# A helical minibinder against a putative NAD(P)H nitroreductase

This site on a putative NAD(P)H nitroreductase mixes two kinds of chemistry. Flexible, positively charged lysines and arginines lie beside prolines, valines and exposed backbone, so a binder must cover nonpolar surface without stranding polar groups that water would otherwise satisfy.

Target sequence: MDAIELLLTRQSTPRLTSPAPNERELKIILDAAIRVPDHGALAPWEFIIATGKGLDTLADIYVYAAKASGGDEDFIHKAKGMPMRAPMVITVVAKTQQHPKVPVLEQQIAAGCATMAMQQAAFALGLGAVWRTGDFAFDANVNAALGLAPEDQIVGFLYVGTPAVAAPIKLQKDGSQYARYL

Starting binder, 67 residues: PREFFEENPKMLALVKAGIKAGYTAKEIMGILDQYAFEEMNEENEDYLEENFEELLEVIEEIREELQ

Computed backbone of the complex, before any changes:
């Protein structure tokens, strides 16, 4: 795919099916993720891959968190099914640290850039992805179950797989409407 | 299934526009999937997922009616 075409046509794919990225494709996705700007070369990210039985593990974590937060039966049932909407879910974590020159915000932004780079890489490979957050991205019980430190922040759950349908490319919006000159 | 579009007029408009543009029923479902996701409407996302095949048939019925 042409590089400019990728940048101008990349879109989310909410309806995903098997197969998941193979080993070569996943390596490309992860390598793209860490090429983003990274002040201080802190590598302020962790990628937690859930696929196969790992999806069941992630579902158990969601159910645990839903119960711990007082969720009703409907929410708990929904939580159990959420990771199953794709053959792979990548939890992208901002692994932050106190640094005299690099604010926590910049470290979190770098992990967000990594997530976007992953979605672009997936689209370029002919895969689909959708970047979700929701309550579980901000849930202390999810963080604890994944072994995250208090200063760590899930920036997203990237669902990745094969597009179940061939969605047309959305019409381009005009980016200049959000710009002004000094 | 047909009632879903009656209750969601913006989605029905997207279906009709997709038919006019010559998109397949599956391509139109892809448009609806993205629309529901961008609106943060989890109920509609779930309905589209759970009723995929029935909605494909409804889209084809609408296509025939517009001919």
């Amino acid at each position: 795919m042409d590089a400019i075409e990728l940048l101008l046509t990349r879109q989310s794919t909410p309806r995903l099916t098997s197969p998941a990225p193979n080993e070569r494709e996943l390596k490309i996705i992860l390598d793209a993720a860490i090429r983003v700007p990274d002040h201080g070369a802190l590598a302020p990210w962790e990628f937690i891959i859930a696929t196969g039985k790992g999806l069941d593990t992630l579902a158990d974590i969601y159910v645990y968190a839903a119960k711990a937060s007082g969720g009703d039966e409907d929410f708990i049932h929904k939580a159990k099914g959420m990771p199953m909407r794709a053959p792979m879910v990548i939890t992208v974590v901002a692994k932050t640290q106190q640094h005299p020159k690099v604010p926590v915000l910049e470290q979190q932004i770098a992990a967000g850039c990594a997530t976007m780079a992953m979605q672009q890489a997936a689209f370029a490979l002919g895969l689909g992805a959708v970047w979700r957050t929701g309550d579980f991205a901000f849930d202390a019980n999810v963080n604890a179950a994944l072994g995250l430190a208090p200063e760590d922040q899930i920036v997203g759950f990237l669902y990745v797989g094969t597009p179940a349908v061939a969605a047309p490319i959305k019409l381009q919006k005009d980016g200049s409407q959000y710009a002004r000159y000094l | 299934p047909r009632e879903f579009f009656e209750e969601n007029p913006k989605m029905l408009a997207l279906v009709k526009a997709g038919i006019k543009a010559g998109y397949t029923a599956k391509e139109i479902m892809g448009i609806l999937d993205q629309y529901a996701f961008e609106e943060m409407n989890e109920e509609n996302e779930d309905y589209l997922e759970e009723n995929f095949e029935e909605l494909l048939e409804v889209i084809e019925e609408i296509r025939e009616e517009l001919q």

The binder approaches mainly with its third and fourth helices. Each mutant is built on the running best and compared with it. All structures and changes in binding are computed, and none has been checked by measurement.

## The basic rim and the centre of the site

E42K+D46N+L48I is predicted to destabilize the complex. On helix 4, Glu42 and Asp46 both form salt bridges with target Lys78. Lys42 finds no steady partner, Asn46 hydrogen-bonds to target Arg85 instead, and Ile48 loses the backbone hydrogen bond from Leu48 to target Arg15. Removing acids from a basic surface is a plausible cause, though the three effects cannot be separated.

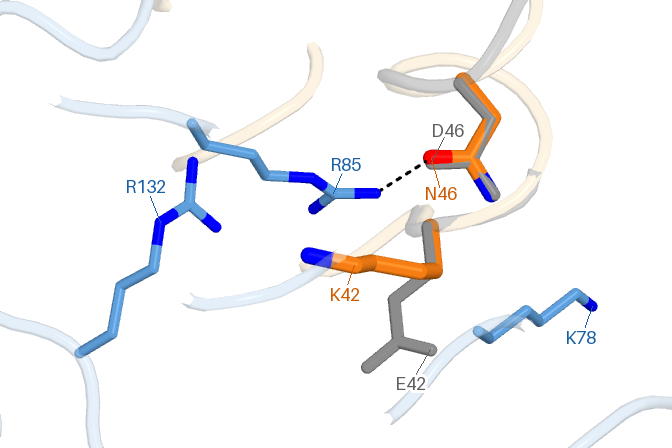
D46N and E42K near target Lys78, Arg85 and Arg132, with old side chains gray, new ones orange and target residues blue. In every panel, a dashed line is a polar contact in that particular model; the description keeps to bonds found in a majority of the models.

Q34L+F37Y, on helix 3, is predicted to stabilize the complex. Leu34 gives up the glutamine's hydrogen bond to the backbone of target Ser12 but packs against Gln11, Ser12, Pro14 and Lys170. Tyr37 keeps the phenylalanine's contacts with target Ser12, Pro14, Val130 and Arg132, and adds a hydrogen bond to the Trp131 backbone. Wider packing, the new polar anchor or both may be responsible. This mutant becomes the running best.

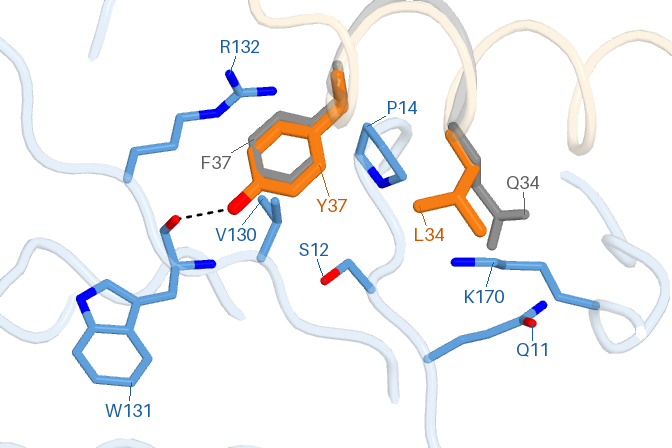
F37Y and Q34L among target Gln11, Ser12, Pro14, Val130, Trp131, Arg132 and Lys170.

N44A+E49Y+V58A is predicted to stabilize the complex further. Tyr49 lies against target Arg85, replacing the salt bridge made by Glu49, while binder Asp46 gains a bridge to that arginine. Arg85 thus acquires an aromatic neighbour and still has a countercharge. Positions 44 and 58 make no steady target contact, although alanine could favor the helix. All three replacements are carried forward.

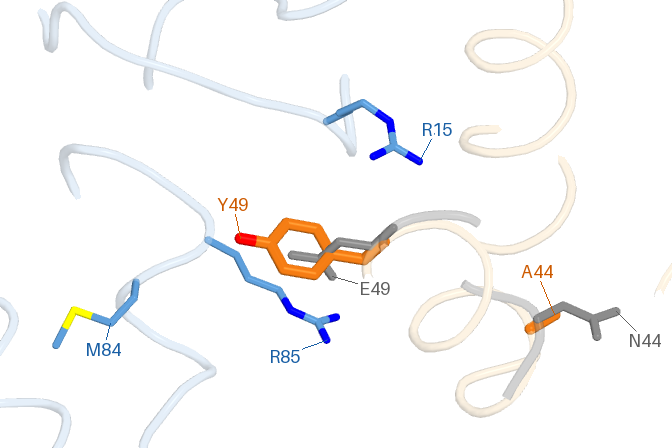
E49Y and N44A, shown with target Arg15, Met84 and Arg85.

## The flanks near Arg132, Val165 and Lys78

I31M+E45D+E64R leaves the predicted stability about the same. Met31 covers target Pro168 as isoleucine does, and position 64 stays off the interface. Asp45 keeps the glutamate's salt bridge to target Arg132 and adds one to Arg85, without evident benefit. The running best stands.

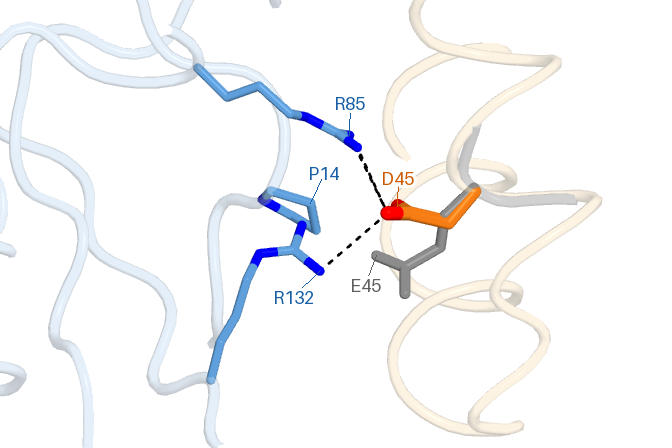
E45D beside target Pro14, Arg85 and Arg132.

With K26D+E45D, the complex is predicted to be neither more nor less stable. Asp45 again bridges both arginines, and Asp26 rests on target Val165 as Lys26 does. Tolerance of this charge reversal suggests that the contact depends little on the lysine's charge.

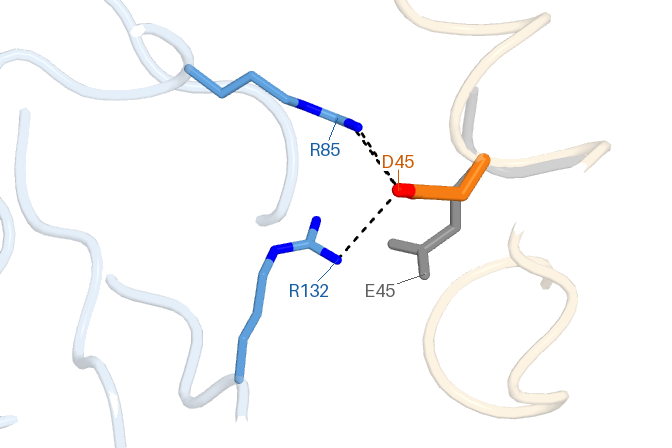
E45D with target Arg85 and Arg132.

K26D+L55V also has little predicted effect on stability. Here Asp26 adds a hydrogen bond to the backbone of target Ala166, and binder Met29 comes to touch target Arg15 and Val165. Position 55 has no steady target partner. The extra contacts bring no clear gain, and neither aspartate mutant at position 26 is kept.

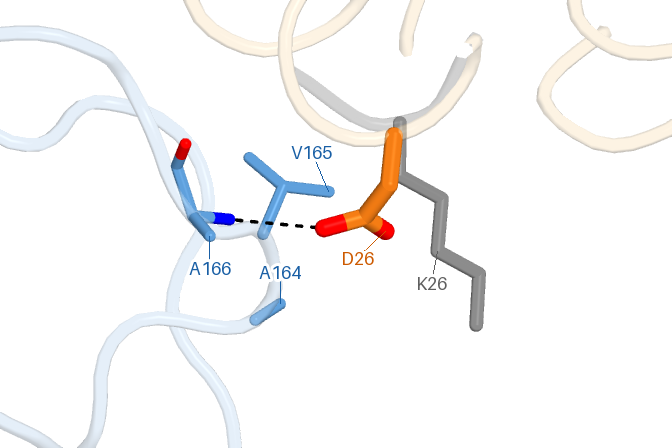
K26D next to target Ala164, Val165 and Ala166.

G30M+D46W+F52W is predicted to destabilize the complex severely. Met30 reaches target Arg15, Val165 and Ala167, where glycine makes only glancing contact. Trp46 spreads over target Lys78, Gly81, Met82 and Arg85 but forfeits both of the aspartate's salt bridges, and Trp52 loses the phenylalanine's contact with Val165. The bridge from binder Glu42 to Lys78 and the contact of Leu34 with target Gln11 also disappear. Added bulk seems a poor substitute for charge pairing and may disturb the fit.

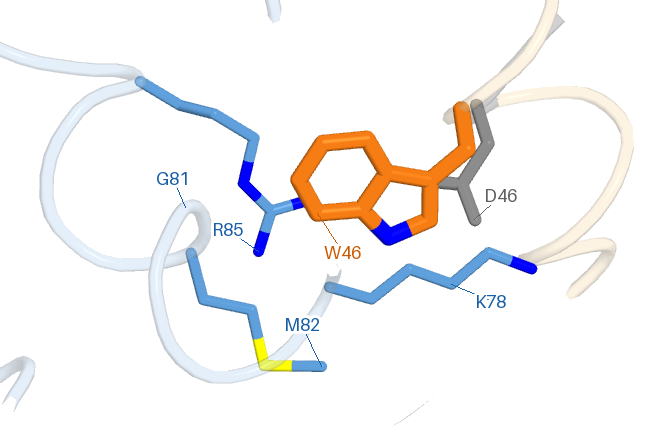
D46W against target Lys78, Gly81, Met82 and Arg85.

## Helix 3 along Pro14 and Arg15

A large destabilization is predicted for E27D+D33E, although both charges are conserved. The shorter Asp27 only grazes target Ala166 and Pro168, against which Glu27 packs. Glu33 retains the aspartate's packing on target Pro14 and Arg15 and its salt bridge to Arg15. Side-chain length may matter at either position, but the contacts hardly explain so large a loss.

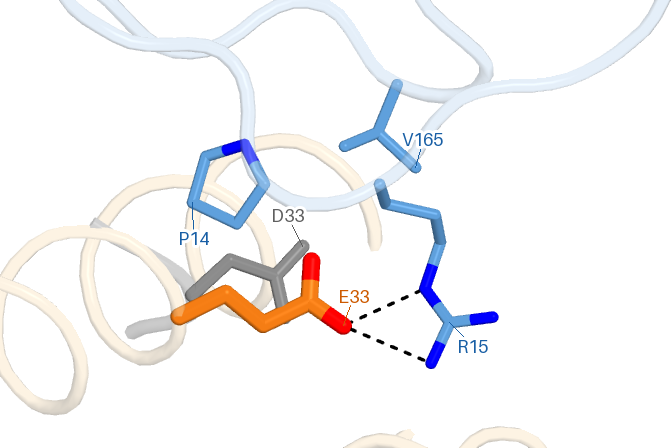
D33E near target Pro14, Arg15 and Val165.

E27I+Y37Q is predicted to destabilize the complex greatly. Ile27 holds target Pro168 but not Ala166. Gln37 touches only Pro14 and Val130 of the target, surrendering the tyrosine's packing on Ser12 and Arg132 and its hydrogen bond to Trp131. Binder Lys26 and Leu34 also lose contacts. A flexible amide probably cannot fill the space of the ring, though position 27 may share the blame.

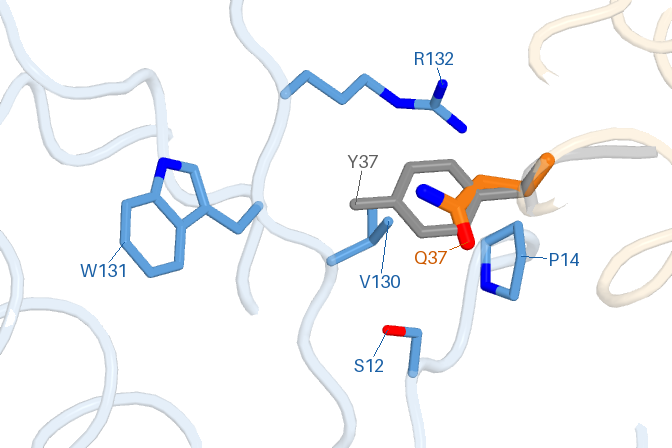
Y37Q with target Ser12, Pro14, Val130, Trp131 and Arg132.

For K26Q+D33F+F52Y, the prediction is a much less stable complex. Gln26 preserves the contact with target Val165, whereas Tyr52 loses it. Phe33 still covers target Pro14 and Arg15 but cannot pair with the arginine's charge, and the backbone hydrogen bond from binder Leu48 to Arg15 breaks. A new bond from binder Tyr49 to the Pro14 backbone does not compensate. Leaving Arg15 without these polar partners is a likely cost.

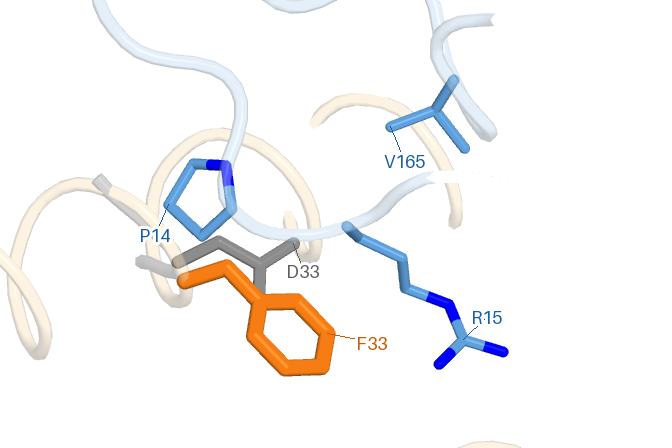
D33F beside target Pro14, Arg15 and Val165.

E27V+D33E+E45I is predicted to destabilize the complex sharply. Val27 loses target Ala166, Glu33 keeps its bridge to target Arg15, and Ile45 gives up the bridge to Arg132. Binder Glu42 switches from target Lys78 to Arg132, and Leu34 leaves Gln11. Each substitute tried at position 27 has less reach than glutamate, which may matter, but none is tested alone.

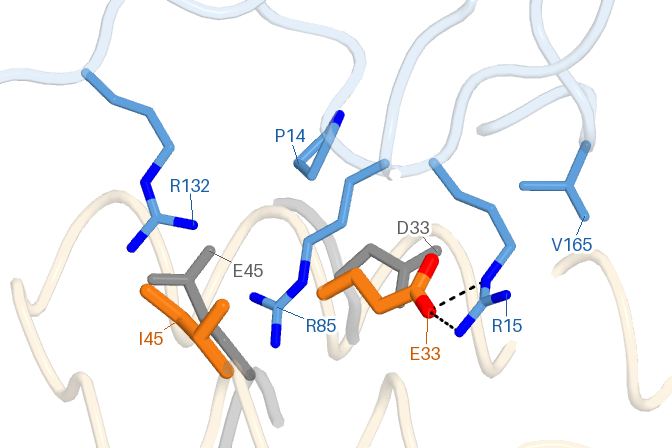
D33E and E45I with target Pro14, Arg15, Arg85, Arg132 and Val165.

## The loop from Val165 to Lys170 and neighbouring contacts

Y23L+L34E is predicted to make the complex less stable. Leu23, in a binder loop, still touches target Pro168. Glu34 gains a hydrogen bond to the backbone of target Ser12 and a salt bridge to Lys170, but loses the leucine's packing on Gln11 and Ser12, while binder Glu38 no longer packs on Lys170. The new polar bonds may not repay the cost of shedding water, or the tyrosine ring may be missed.

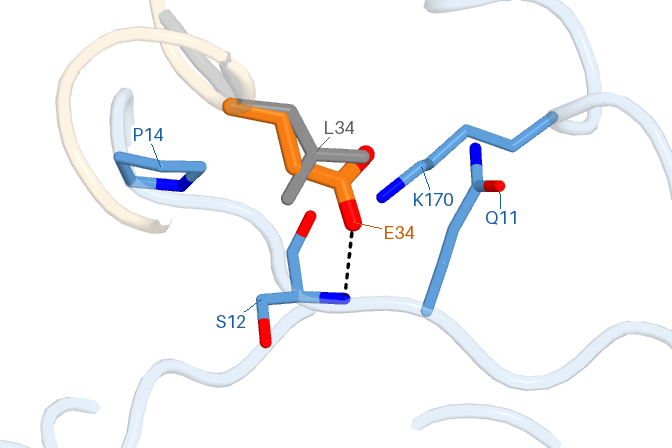
L34E among target Gln11, Ser12, Pro14 and Lys170.

Y23M+I31F likewise destabilizes the modelled complex. Both new side chains retain target Pro168, Phe31 also reaches Lys170, and binder Asp46 adds packing on target Lys78. The contacts do not explain the loss, although this mutant, like the previous one, removes Tyr23.

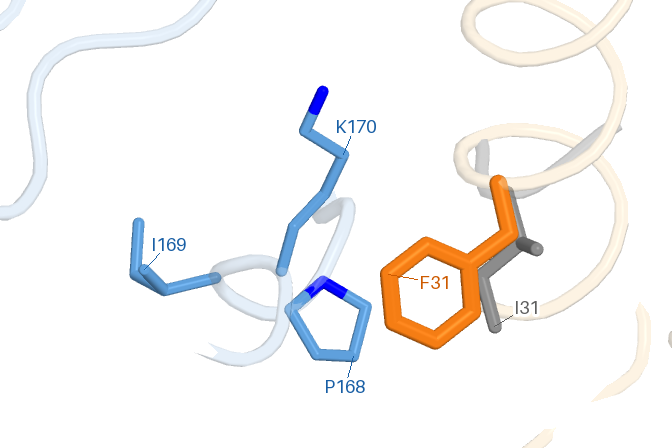
I31F against target Pro168, Ile169 and Lys170.

Predicted stability is essentially unchanged by K26E+L55V. Glu26 stays on target Val165, Val55 remains away from the target, and binder Met29 picks up target Arg15. Position 26 again appears indifferent to charge, and the running best is retained.

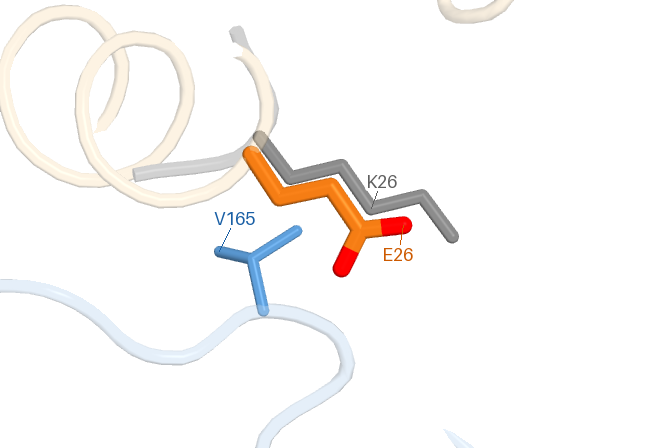
K26E beside target Val165.

Y23V+K26Y+D33Y is predicted to destabilize the complex drastically. No reliable binding arrangement emerges, so the new contacts are unknown. The replaced residues ordinarily meet target Pro168, Val165, Pro14 and Arg15, and tyrosine at position 33 cannot supply the salt bridge to Arg15.

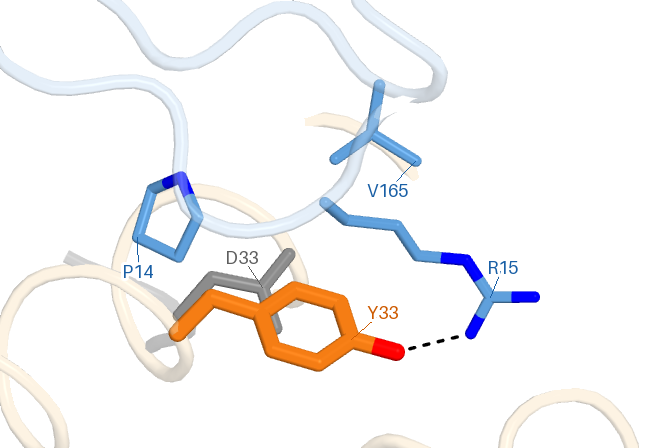
D33Y, drawn with target Pro14, Arg15 and Val165.

A steep fall in stability is predicted for Y23W+E45A. Trp23 keeps the contact with target Pro168, but Ala45 has no steady partner and abandons Arg132. Binder Tyr37 also loses Arg132, Glu38 loses its packing on target Lys170, and Glu42 its bridge to Lys78. The acid at position 45 may support this wider network, though the larger ring could also shift the binder.

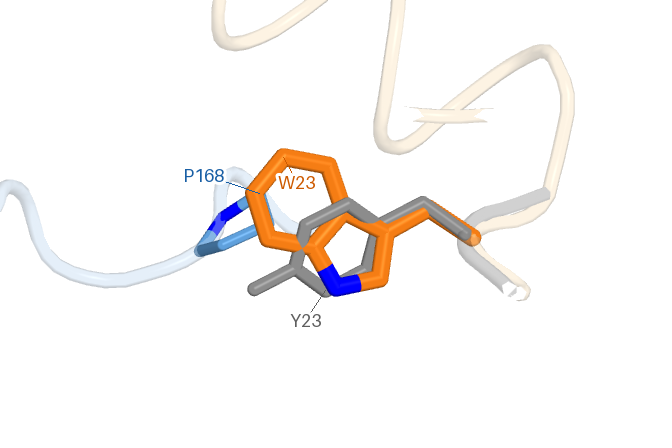
Y23W against target Pro168.

K26E+Y49M is predicted to leave the complex about as stable as before and is not adopted. Glu26 again rests on target Val165. Met49 maintains the tyrosine's packing on target Arg85 and extends to Pro14 and Arg15, suggesting that this position needs a sizeable, largely nonpolar side chain but not necessarily a ring.

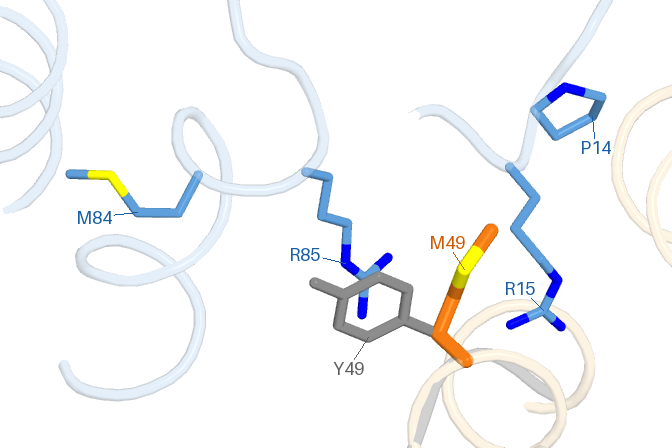
Y49M among target Pro14, Arg15, Met84 and Arg85.

## What the site asks of a binder

The best design overall carries Q34L+F37Y+N44A+E49Y+V58A. It is predicted to form a more stable complex than the starting binder, and its interface is modelled with confidence.

Final binder: PREFFEENPKMLALVKAGIKAGYTAKEIMGILDLYAYEEMNEEAEDYLYENFEELLEAIEEIREELQ

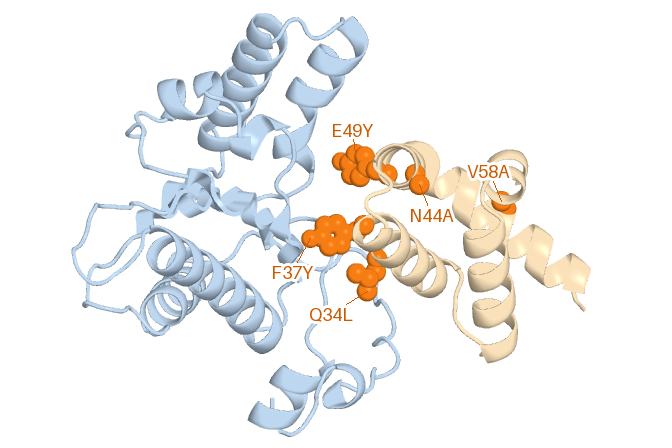
The whole final complex, with the target pale blue, the binder pale orange and side chains that differ from the start as orange spheres.

The predictions favor a packed centre bordered by acids, although every inference rests on combined replacements. In the centre, binder Leu34 covers target Gln11, Ser12 and Lys170, and Tyr37 joins ring packing to a hydrogen bond with the Trp131 backbone. Around them, binder Asp33 pairs with target Arg15, Glu38 with Lys170, Glu42 with Lys78, Glu45 with Arg132, and Asp46 with Lys78 and Arg85. Tyrosine or methionine at position 49 covers Arg85, while Phe52 and the Leu48 backbone help hold Arg15. Along the target's Pro168 loop, the favored binder residues are Tyr23, Glu27 and isoleucine or methionine at position 31.

Position 26 tolerates either charge, and position 45 either acid. The predictions disfavor stripping acids from positions 42, 45 and 46, replacing Tyr23, Glu27 or Asp33, losing the ring at position 37, and enlarging Phe52. An added contact is not in itself a gain, especially when it costs an existing salt bridge.